# An antibody Fv against an archaeal adenosylmethionine decarboxylase

Consider an arginine on a helix, with a glutamate one turn away on either side. Its flat, charged tip can form salt bridges, donate hydrogen bonds or lie against a ring, so it offers a binder several kinds of chemistry. This one belonged to our target, adenosylmethionine decarboxylase from a Candidatus Bathyarchaeota archaeon.

The target sequence: MIGVHLIIDGVLHHRVDKEVGIRILTELPALIGMKILAGPLVVEGLPENPGWTGFVIIDKSHIAIHTFHDGNGVCIDVFSCKTFNEEVVSCYLKKHLPLKKVKSQVLERSEK

The starting antibody Fv: VH: QVQLQESGPGLVKPSQTLSLTCSFSGFGGLAKYPMIGWIRQPSGKGLEWLAYIQLNDDKKYNPSLKSRLTISKDTSKNQVSLKITSVTAADTAVYFCARDQFGIFDYWGQGTLVTVSS VL: DIQMTQSTSSLSASVGDRVTITCRASQRVSTFLAWYQQKPGKAVKLLIYYTRTLESGVPSRFSGSGSGTDYTLTISSLQQEDFATYFCQQDKSYPLTFGQGTKLEIK

In silico complex, binder last:
Amino acid sequence: MIGVHLIIDGVLHHRVDKEVGIRILTELPALIGMKILAGPLVVEGLPENPGWTGFVIIDKSHIAIHTFHDGNGVCIDVFSCKTFNEEVVSCYLKKHLPLKKVKSQVLERSEK
Amino acid sequence: QVQLQESGPGLVKPSQTLSLTCSFSGFGGLAKYPMIGWIRQPSGKGLEWLAYIQLNDDKKYNPSLKSRLTISKDTSKNQVSLKITSVTAADTAVYFCARDQFGIFDYWGQGTLVTVSS
Amino acid sequence: DIQMTQSTSSLSASVGDRVTITCRASQRVSTFLAWYQQKPGKAVKLLIYYTRTLESGVPSRFSGSGSGTDYTLTISSLQQEDFATYFCQQDKSYPLTFGQGTKLEIK
């Protein structure tokens, strides 16, 4: 097993400031038992794809958040090279993002 | 459903140690990783944050009470405890425990009154 | 430390009124502001966090706004059950700090 990937897709009640994105990406690595190696970095999308993308690099792992201003969509990736408590991560995200609708999925990553 | 309940001594003499216990339930799989904060309210006054305990026994204390505070957990009993040493009349308050979502307190206990009096 | 000030300690209103409660921070707290409701004999209830995010189960007549240092809680049409004390709280930095409270009383 190479890693575990928690995928969360949802719709926000309202737009979320980039500062909230920075806070989430700063706090989440500790919840999965990992240290930040680079970032977080949060940047605006291109004018034709409005929203922001946030990213943080951890050891052979990453966390990403994408917001879509059109329709208030949000996509979240939590990939770790080791197991983590996905219920803790999901509860954190449901509290710190104004999620109206959410779907999550856990994928094991391995070579075949 | 999430529930929290404080228990304490009711009355404590000055200079003694105040011990409080927060019993929680309805955390589901999160019961092994309780994130609990303590807040107090002196009579007729506002709320004062005291301490938290979070995942991996990460702890933080209000610097206004500095070394007088100790927070600890017993996950086998679904309890978190707070101790305040060397109490004075200024420590008379209603004490609350609450579920701590990184500075957002979404579920609170009813509170327990502690009076510091000779 | 960031001090939170609710300049109005008590406010009288009638059922059906639009009520606004204010909170000011001694320095910027950005979006990191919450509102709580306290009634005697009941557990404190979270209403709003991140300035405007409504906690699950809280009626839509409650709303929050503000930025920088000045924040408001609004009740669009006051109900009998809304008579309580309301506290703001910042979660930008530690120590976490609360306003002194605003008591909303029946007129």

Whatever is said here about binding traces back to a computed assessment of a modelled interface, with neither structures nor outcomes measured. Each round made a mutation in the template, meaning the best design so far. Binder residues are marked heavy or light, and numbering runs sequentially along each chain rather than by an antibody scheme.

## 1. Light F32->T

With light F32->T, predicted binding was weaker. This put a small, polar side chain in place of an aromatic ring in CDR-L1. Neither the starting design nor the variant could be placed reliably on the target, so no contacts explained the difference. The starting design remained the template.

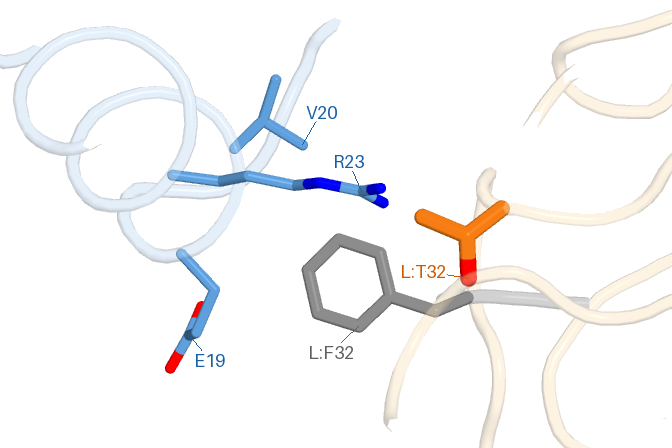
Light F32->T, with the old side chain in gray, the new one in orange and target E19, V20 and R23 in blue. In every panel, a dashed line is a polar contact in that particular model; the text counts only contacts that most of the models share.

## 2. Heavy Q101->S

Heavy Q101->S was predicted to improve binding. The Fv now settled into a credible pose, in which the new CDR-H3 serine hydrogen-bonded to target H96. A short polar side chain may have fitted where glutamine reached too far. This variant became the template.

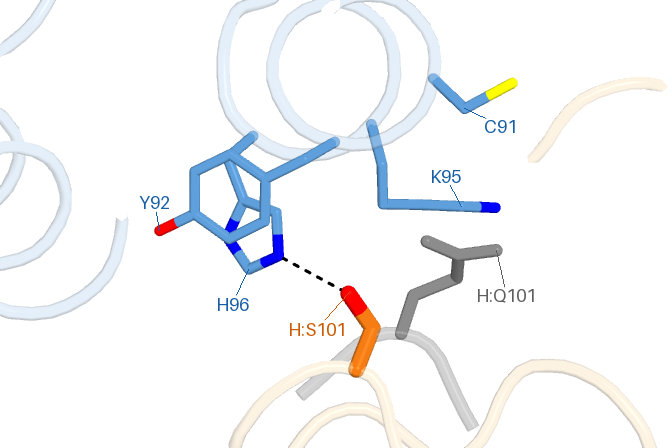
Heavy Q101->S beside target C91, Y92, K95 and H96.

## 3. Light E55->W

Computed binding went down sharply with light E55->W. In the template, this CDR-L2 glutamate formed a salt bridge with target K95. Tryptophan removed the charge and added considerable bulk, either of which could explain why the variant had no dependable pose. The glutamate stayed.

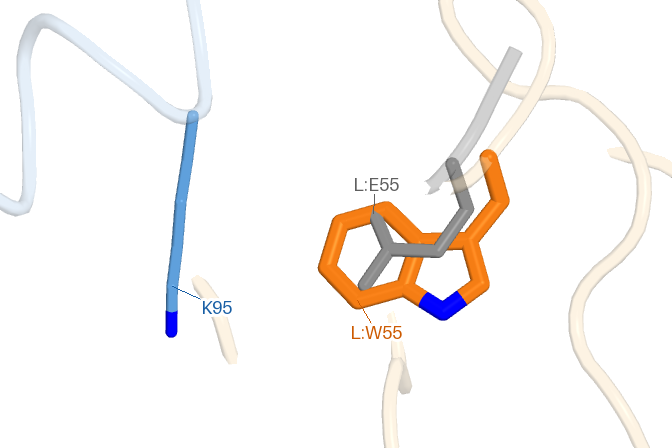
Light E55->W near target K95.

## 4. Light S30->Y

Light S30->Y was expected to give a much weaker binder. The serine, in CDR-L1, had hydrogen-bonded to target E19, whereas the tyrosine variant could not be placed with confidence. Notice that both residues have a hydroxyl. Tyrosine holds it at the far end of a ring, probably too far out to make the same bond.

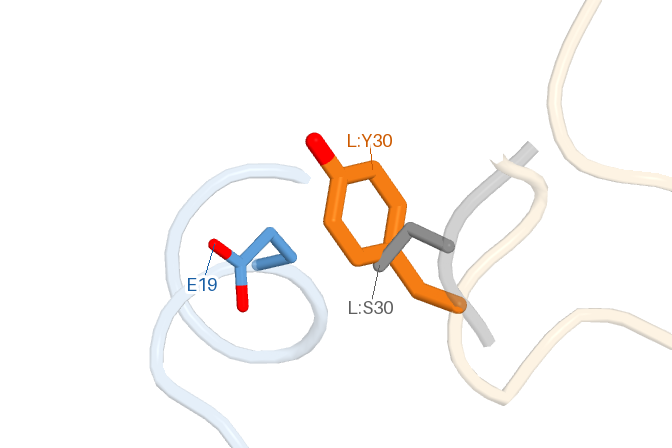
Light S30->Y shown with target E19.

## 5. Heavy F102->L

Heavy F102->L was predicted to impair binding severely. The CDR-H3 phenylalanine had rested against target E27, L31 and Y92, and with leucine the pose became uncertain. Hydrophobic character alone was apparently not enough, and the breadth of the ring may have been needed to span that surface.

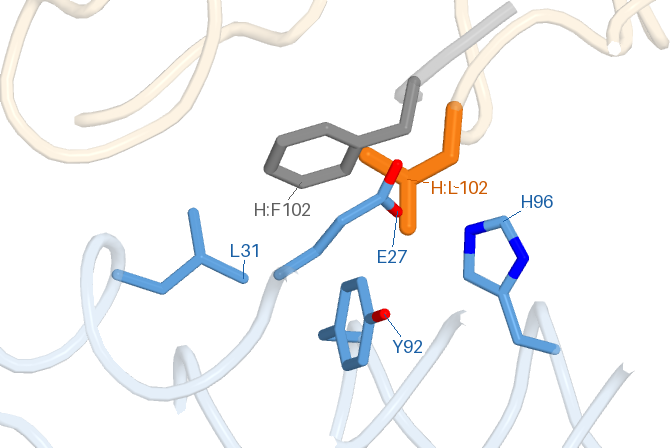
Heavy F102->L among target E27, L31, Y92 and H96.

## 6. Heavy F102->N

At the same position, heavy F102->N made predicted binding far weaker. No reliable arrangement replaced the ring's packing against target E27, L31 and Y92. Asparagine is smaller and polar, presumably a poor match for a largely nonpolar patch. The template kept its phenylalanine.

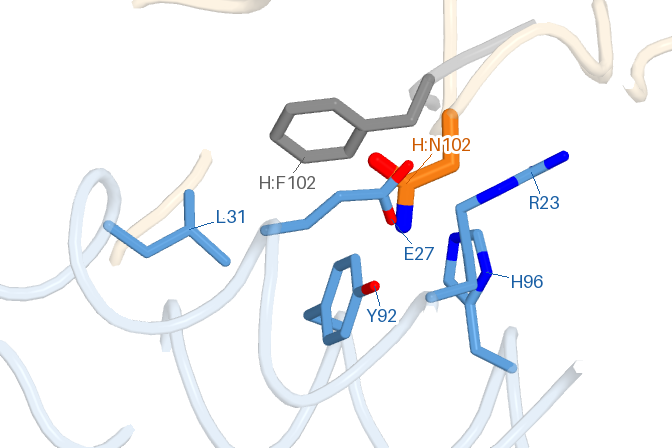
Heavy F102->N, laid onto the earlier design's pose, with target R23, E27, L31, Y92 and H96.

## 7. Light T31->A

Light T31->A was expected to reduce affinity. This CDR-L1 threonine had only grazed target D17 and V20, yet the alanine variant lacked a trustworthy pose. Such faint contacts did not readily explain the loss, though threonine may have helped shape the loop. It was retained.

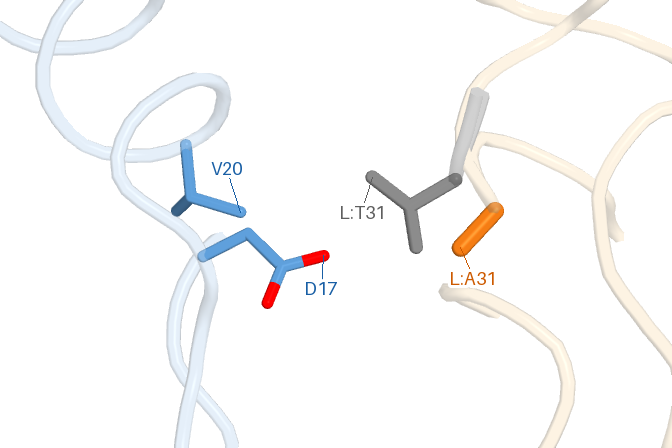
Light T31->A next to target D17 and V20.

## 8. Light F32->W

With light F32->W, computed binding went down steeply. In the current template the phenylalanine lay against target E19, V20 and R23, but tryptophan left the placement of the Fv unresolved. Recall that threonine had also lost ground here. Together, the results suggested a space suited to a single ring, and phenylalanine stayed.

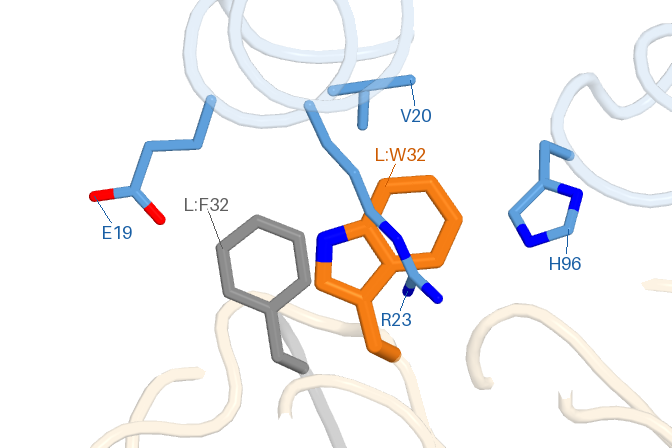
Light F32->W with target E19, V20, R23 and H96.

## 9. Heavy S101->T

The heavy S101->T variant was expected to be a far weaker binder. Serine had hydrogen-bonded to target H96, and although threonine also offered a hydroxyl, no convincing pose emerged. The whole difference was one methyl group. A branch so close to the backbone may have crowded the interface or disturbed the loop.

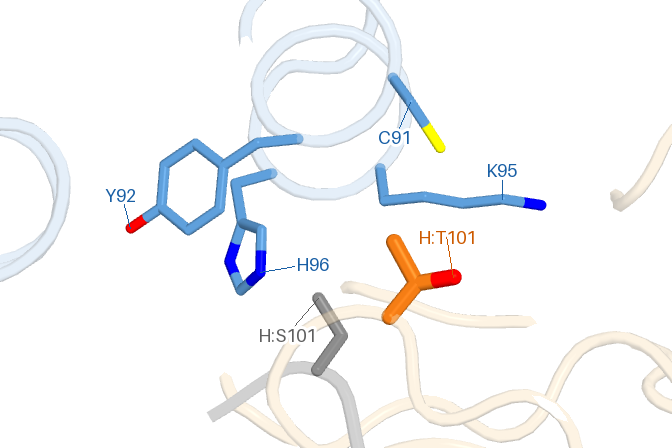
Heavy S101->T alongside target C91, Y92, K95 and H96.

## 10. Heavy S101->E

Heavy S101->E was predicted to impair binding greatly. The serine's hydrogen bond to target H96 gave way to a complex too uncertain to read. Glutamate is about as long as the original glutamine, which also lacked a firm pose, so length was a plausible cause. Serine remained in the template.

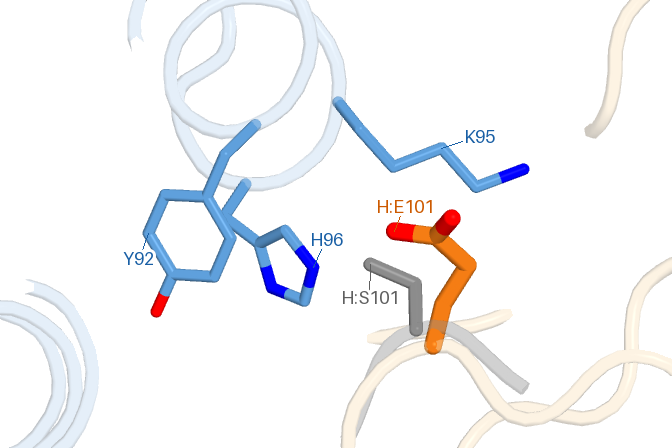
Heavy S101->E near target Y92, K95 and H96.

## 11. Heavy Q54->F

Predicted binding was stronger with heavy Q54->F. The CDR-H2 glutamine had made no consistent contact with the target, whereas phenylalanine nestled against target A30 and L31. Elsewhere, light T53 lost a hydrogen bond to target H14. Covering those nonpolar side chains seemed to be worth more than that bond, and the mutation was carried forward.

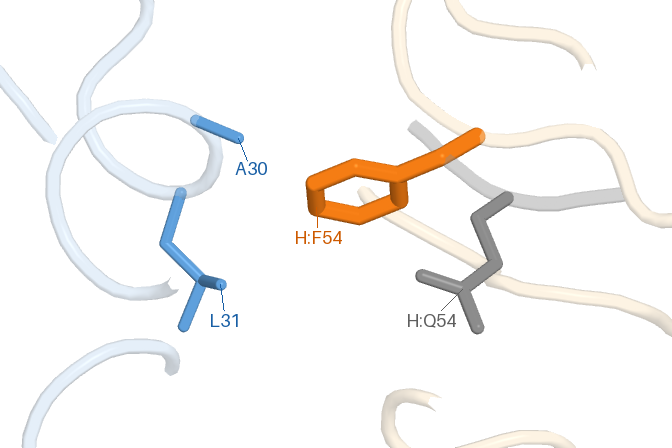
Heavy Q54->F beside target A30 and L31.

## 12. Light D91->F

Light D91->F was expected to enhance affinity greatly. The CDR-L3 aspartate had held target R23 through a salt bridge and a backbone hydrogen bond. Phenylalanine kept the backbone bond and replaced the charge pair with packing against the arginine, while light K92 gained its own backbone hydrogen bond to that residue. Meanwhile, heavy L30 lost contact with target V88, and light Y49 lost its hydrogen bond to the backbone of target K95.

Why might giving up a salt bridge help? Burying a carboxylate means stripping away its water, and a ring may have supported the arginine without that cost. This design became the template.

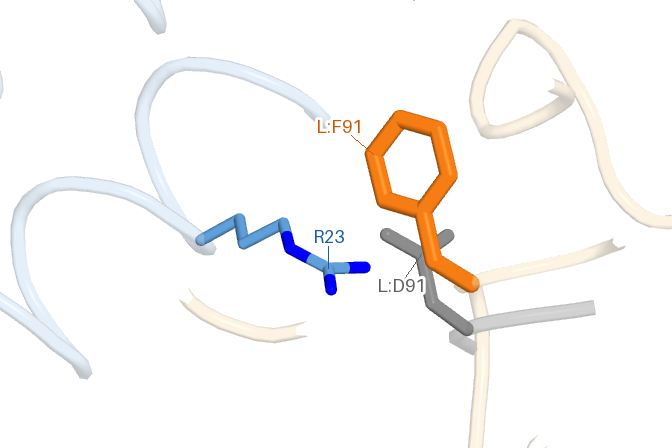
Light D91->F shown with target R23.

## 13. Heavy F102->L

Tried on the updated template, heavy F102->L again sent computed binding far down. The phenylalanine had made a backbone hydrogen bond to target R23 as well as contacting target E27, L31 and Y92, and leucine once more yielded no reliable pose. The gains elsewhere had apparently not made this ring dispensable.

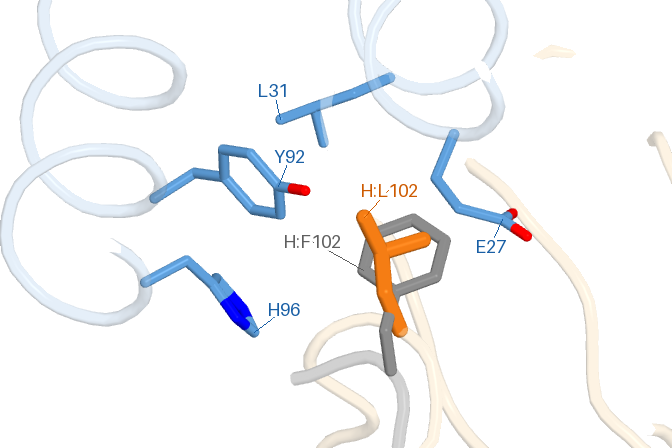
Heavy F102->L with target E27, L31, Y92 and H96.

## 14. Light Y49->Q

Light Y49->Q was expected to produce a much weaker binder. This framework tyrosine had leaned against target K95. Glutamine did so too and added a hydrogen bond to the lysine's backbone, while light T53 regained its bond to target H14. The contacts therefore did not explain the result, a reminder that extra hydrogen bonds need not improve a design. Tyrosine was kept.

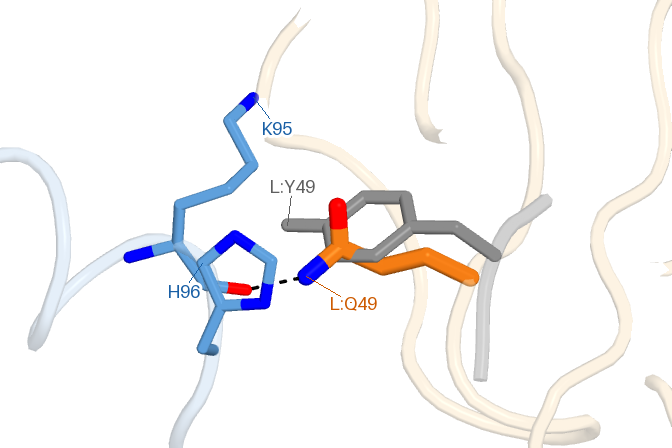
Light Y49->Q next to target K95 and H96.

## 15. Light F91->L

Light F91->L was predicted to impair binding. Leucine preserved the backbone hydrogen bond to target R23 but no longer packed against it. Light K92 also lost its backbone bond to that arginine, and light Y50 came away from target V20, although light Y49 recovered its bond to the backbone of target K95. A flat ring probably matched the arginine better than a branched side chain did, and the template stood.

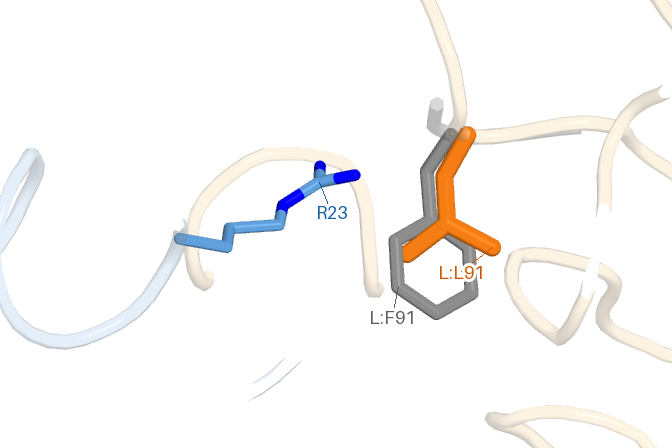
Light F91->L beside target R23.

## 16. Heavy S101->D

With heavy S101->D, predicted binding was essentially unchanged. Serine had hydrogen-bonded to target H96 through both backbone and side chain. Aspartate lost the backbone bond but made a side-chain bond and packed against the histidine, while light R52 gained a hydrogen bond to target H14. Negative charge was thus tolerated, supporting the idea that glutamate had been too long, though that was on an earlier template. With no clear gain, serine stayed.

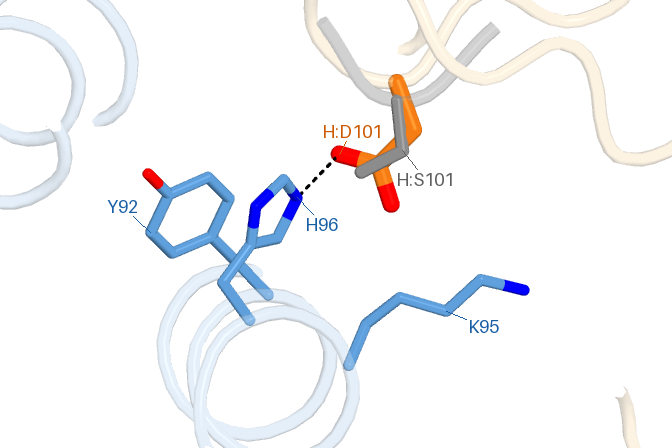
Heavy S101->D near target Y92, K95 and H96.

## The final design and what the target wanted

The best design was the template from round 12: VH: QVQLQESGPGLVKPSQTLSLTCSFSGFGGLAKYPMIGWIRQPSGKGLEWLAYIFLNDDKKYNPSLKSRLTISKDTSKNQVSLKITSVTAADTAVYFCARDSFGIFDYWGQGTLVTVSS VL: DIQMTQSTSSLSASVGDRVTITCRASQRVSTFLAWYQQKPGKAVKLLIYYTRTLESGVPSRFSGSGSGTDYTLTISSLQQEDFATYFCQQFKSYPLTFGQGTKLEIK

It carried heavy Q54->F/Q101->S and light D91->F. It was expected to be a far stronger binder than the starting Fv, and its interface was modelled with confidence.

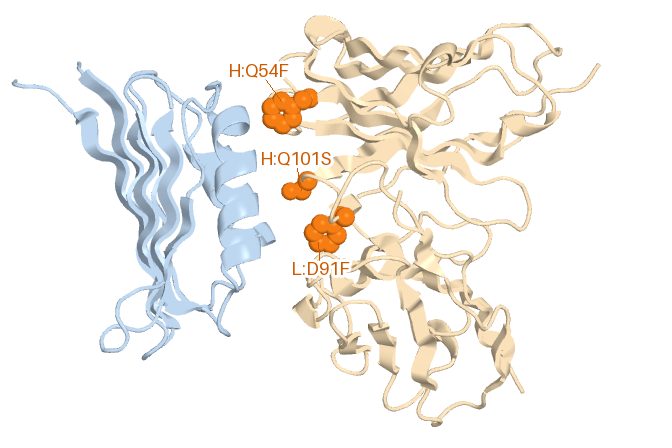
The whole final complex, with the target in pale blue, the binder in pale orange and the side chains that differ from the start as orange spheres.

So what did the predictions favor? Return to the arginine, target R23. It was best served by phenylalanines at light 32 and light 91, with backbone hydrogen bonds from light F91, light K92 and heavy F102. Farther along the helix, phenylalanine at heavy 102 covered target E27 and L31 and reached target Y92. Another at heavy 54 covered target A30 and L31, with heavy P34 also touching that leucine.

Polar contacts completed the interface. Target H96 favored a short polar residue at heavy 101, serine or aspartate, and also bonded to light Y50. Target K95 was best met by glutamate at light 55 and tyrosine at light 49. Target E19 paired with a small hydroxyl at light 30 and with light R28, which was never varied.

The predictions argued against long or beta-branched side chains at heavy 101, added bulk at light 30, 32 or 55, and trimming light T31 to alanine. They consistently favored keeping the aromatic rings at heavy 102 and light 32, 49 and 91, where every smaller alternative tried was expected to bind more weakly.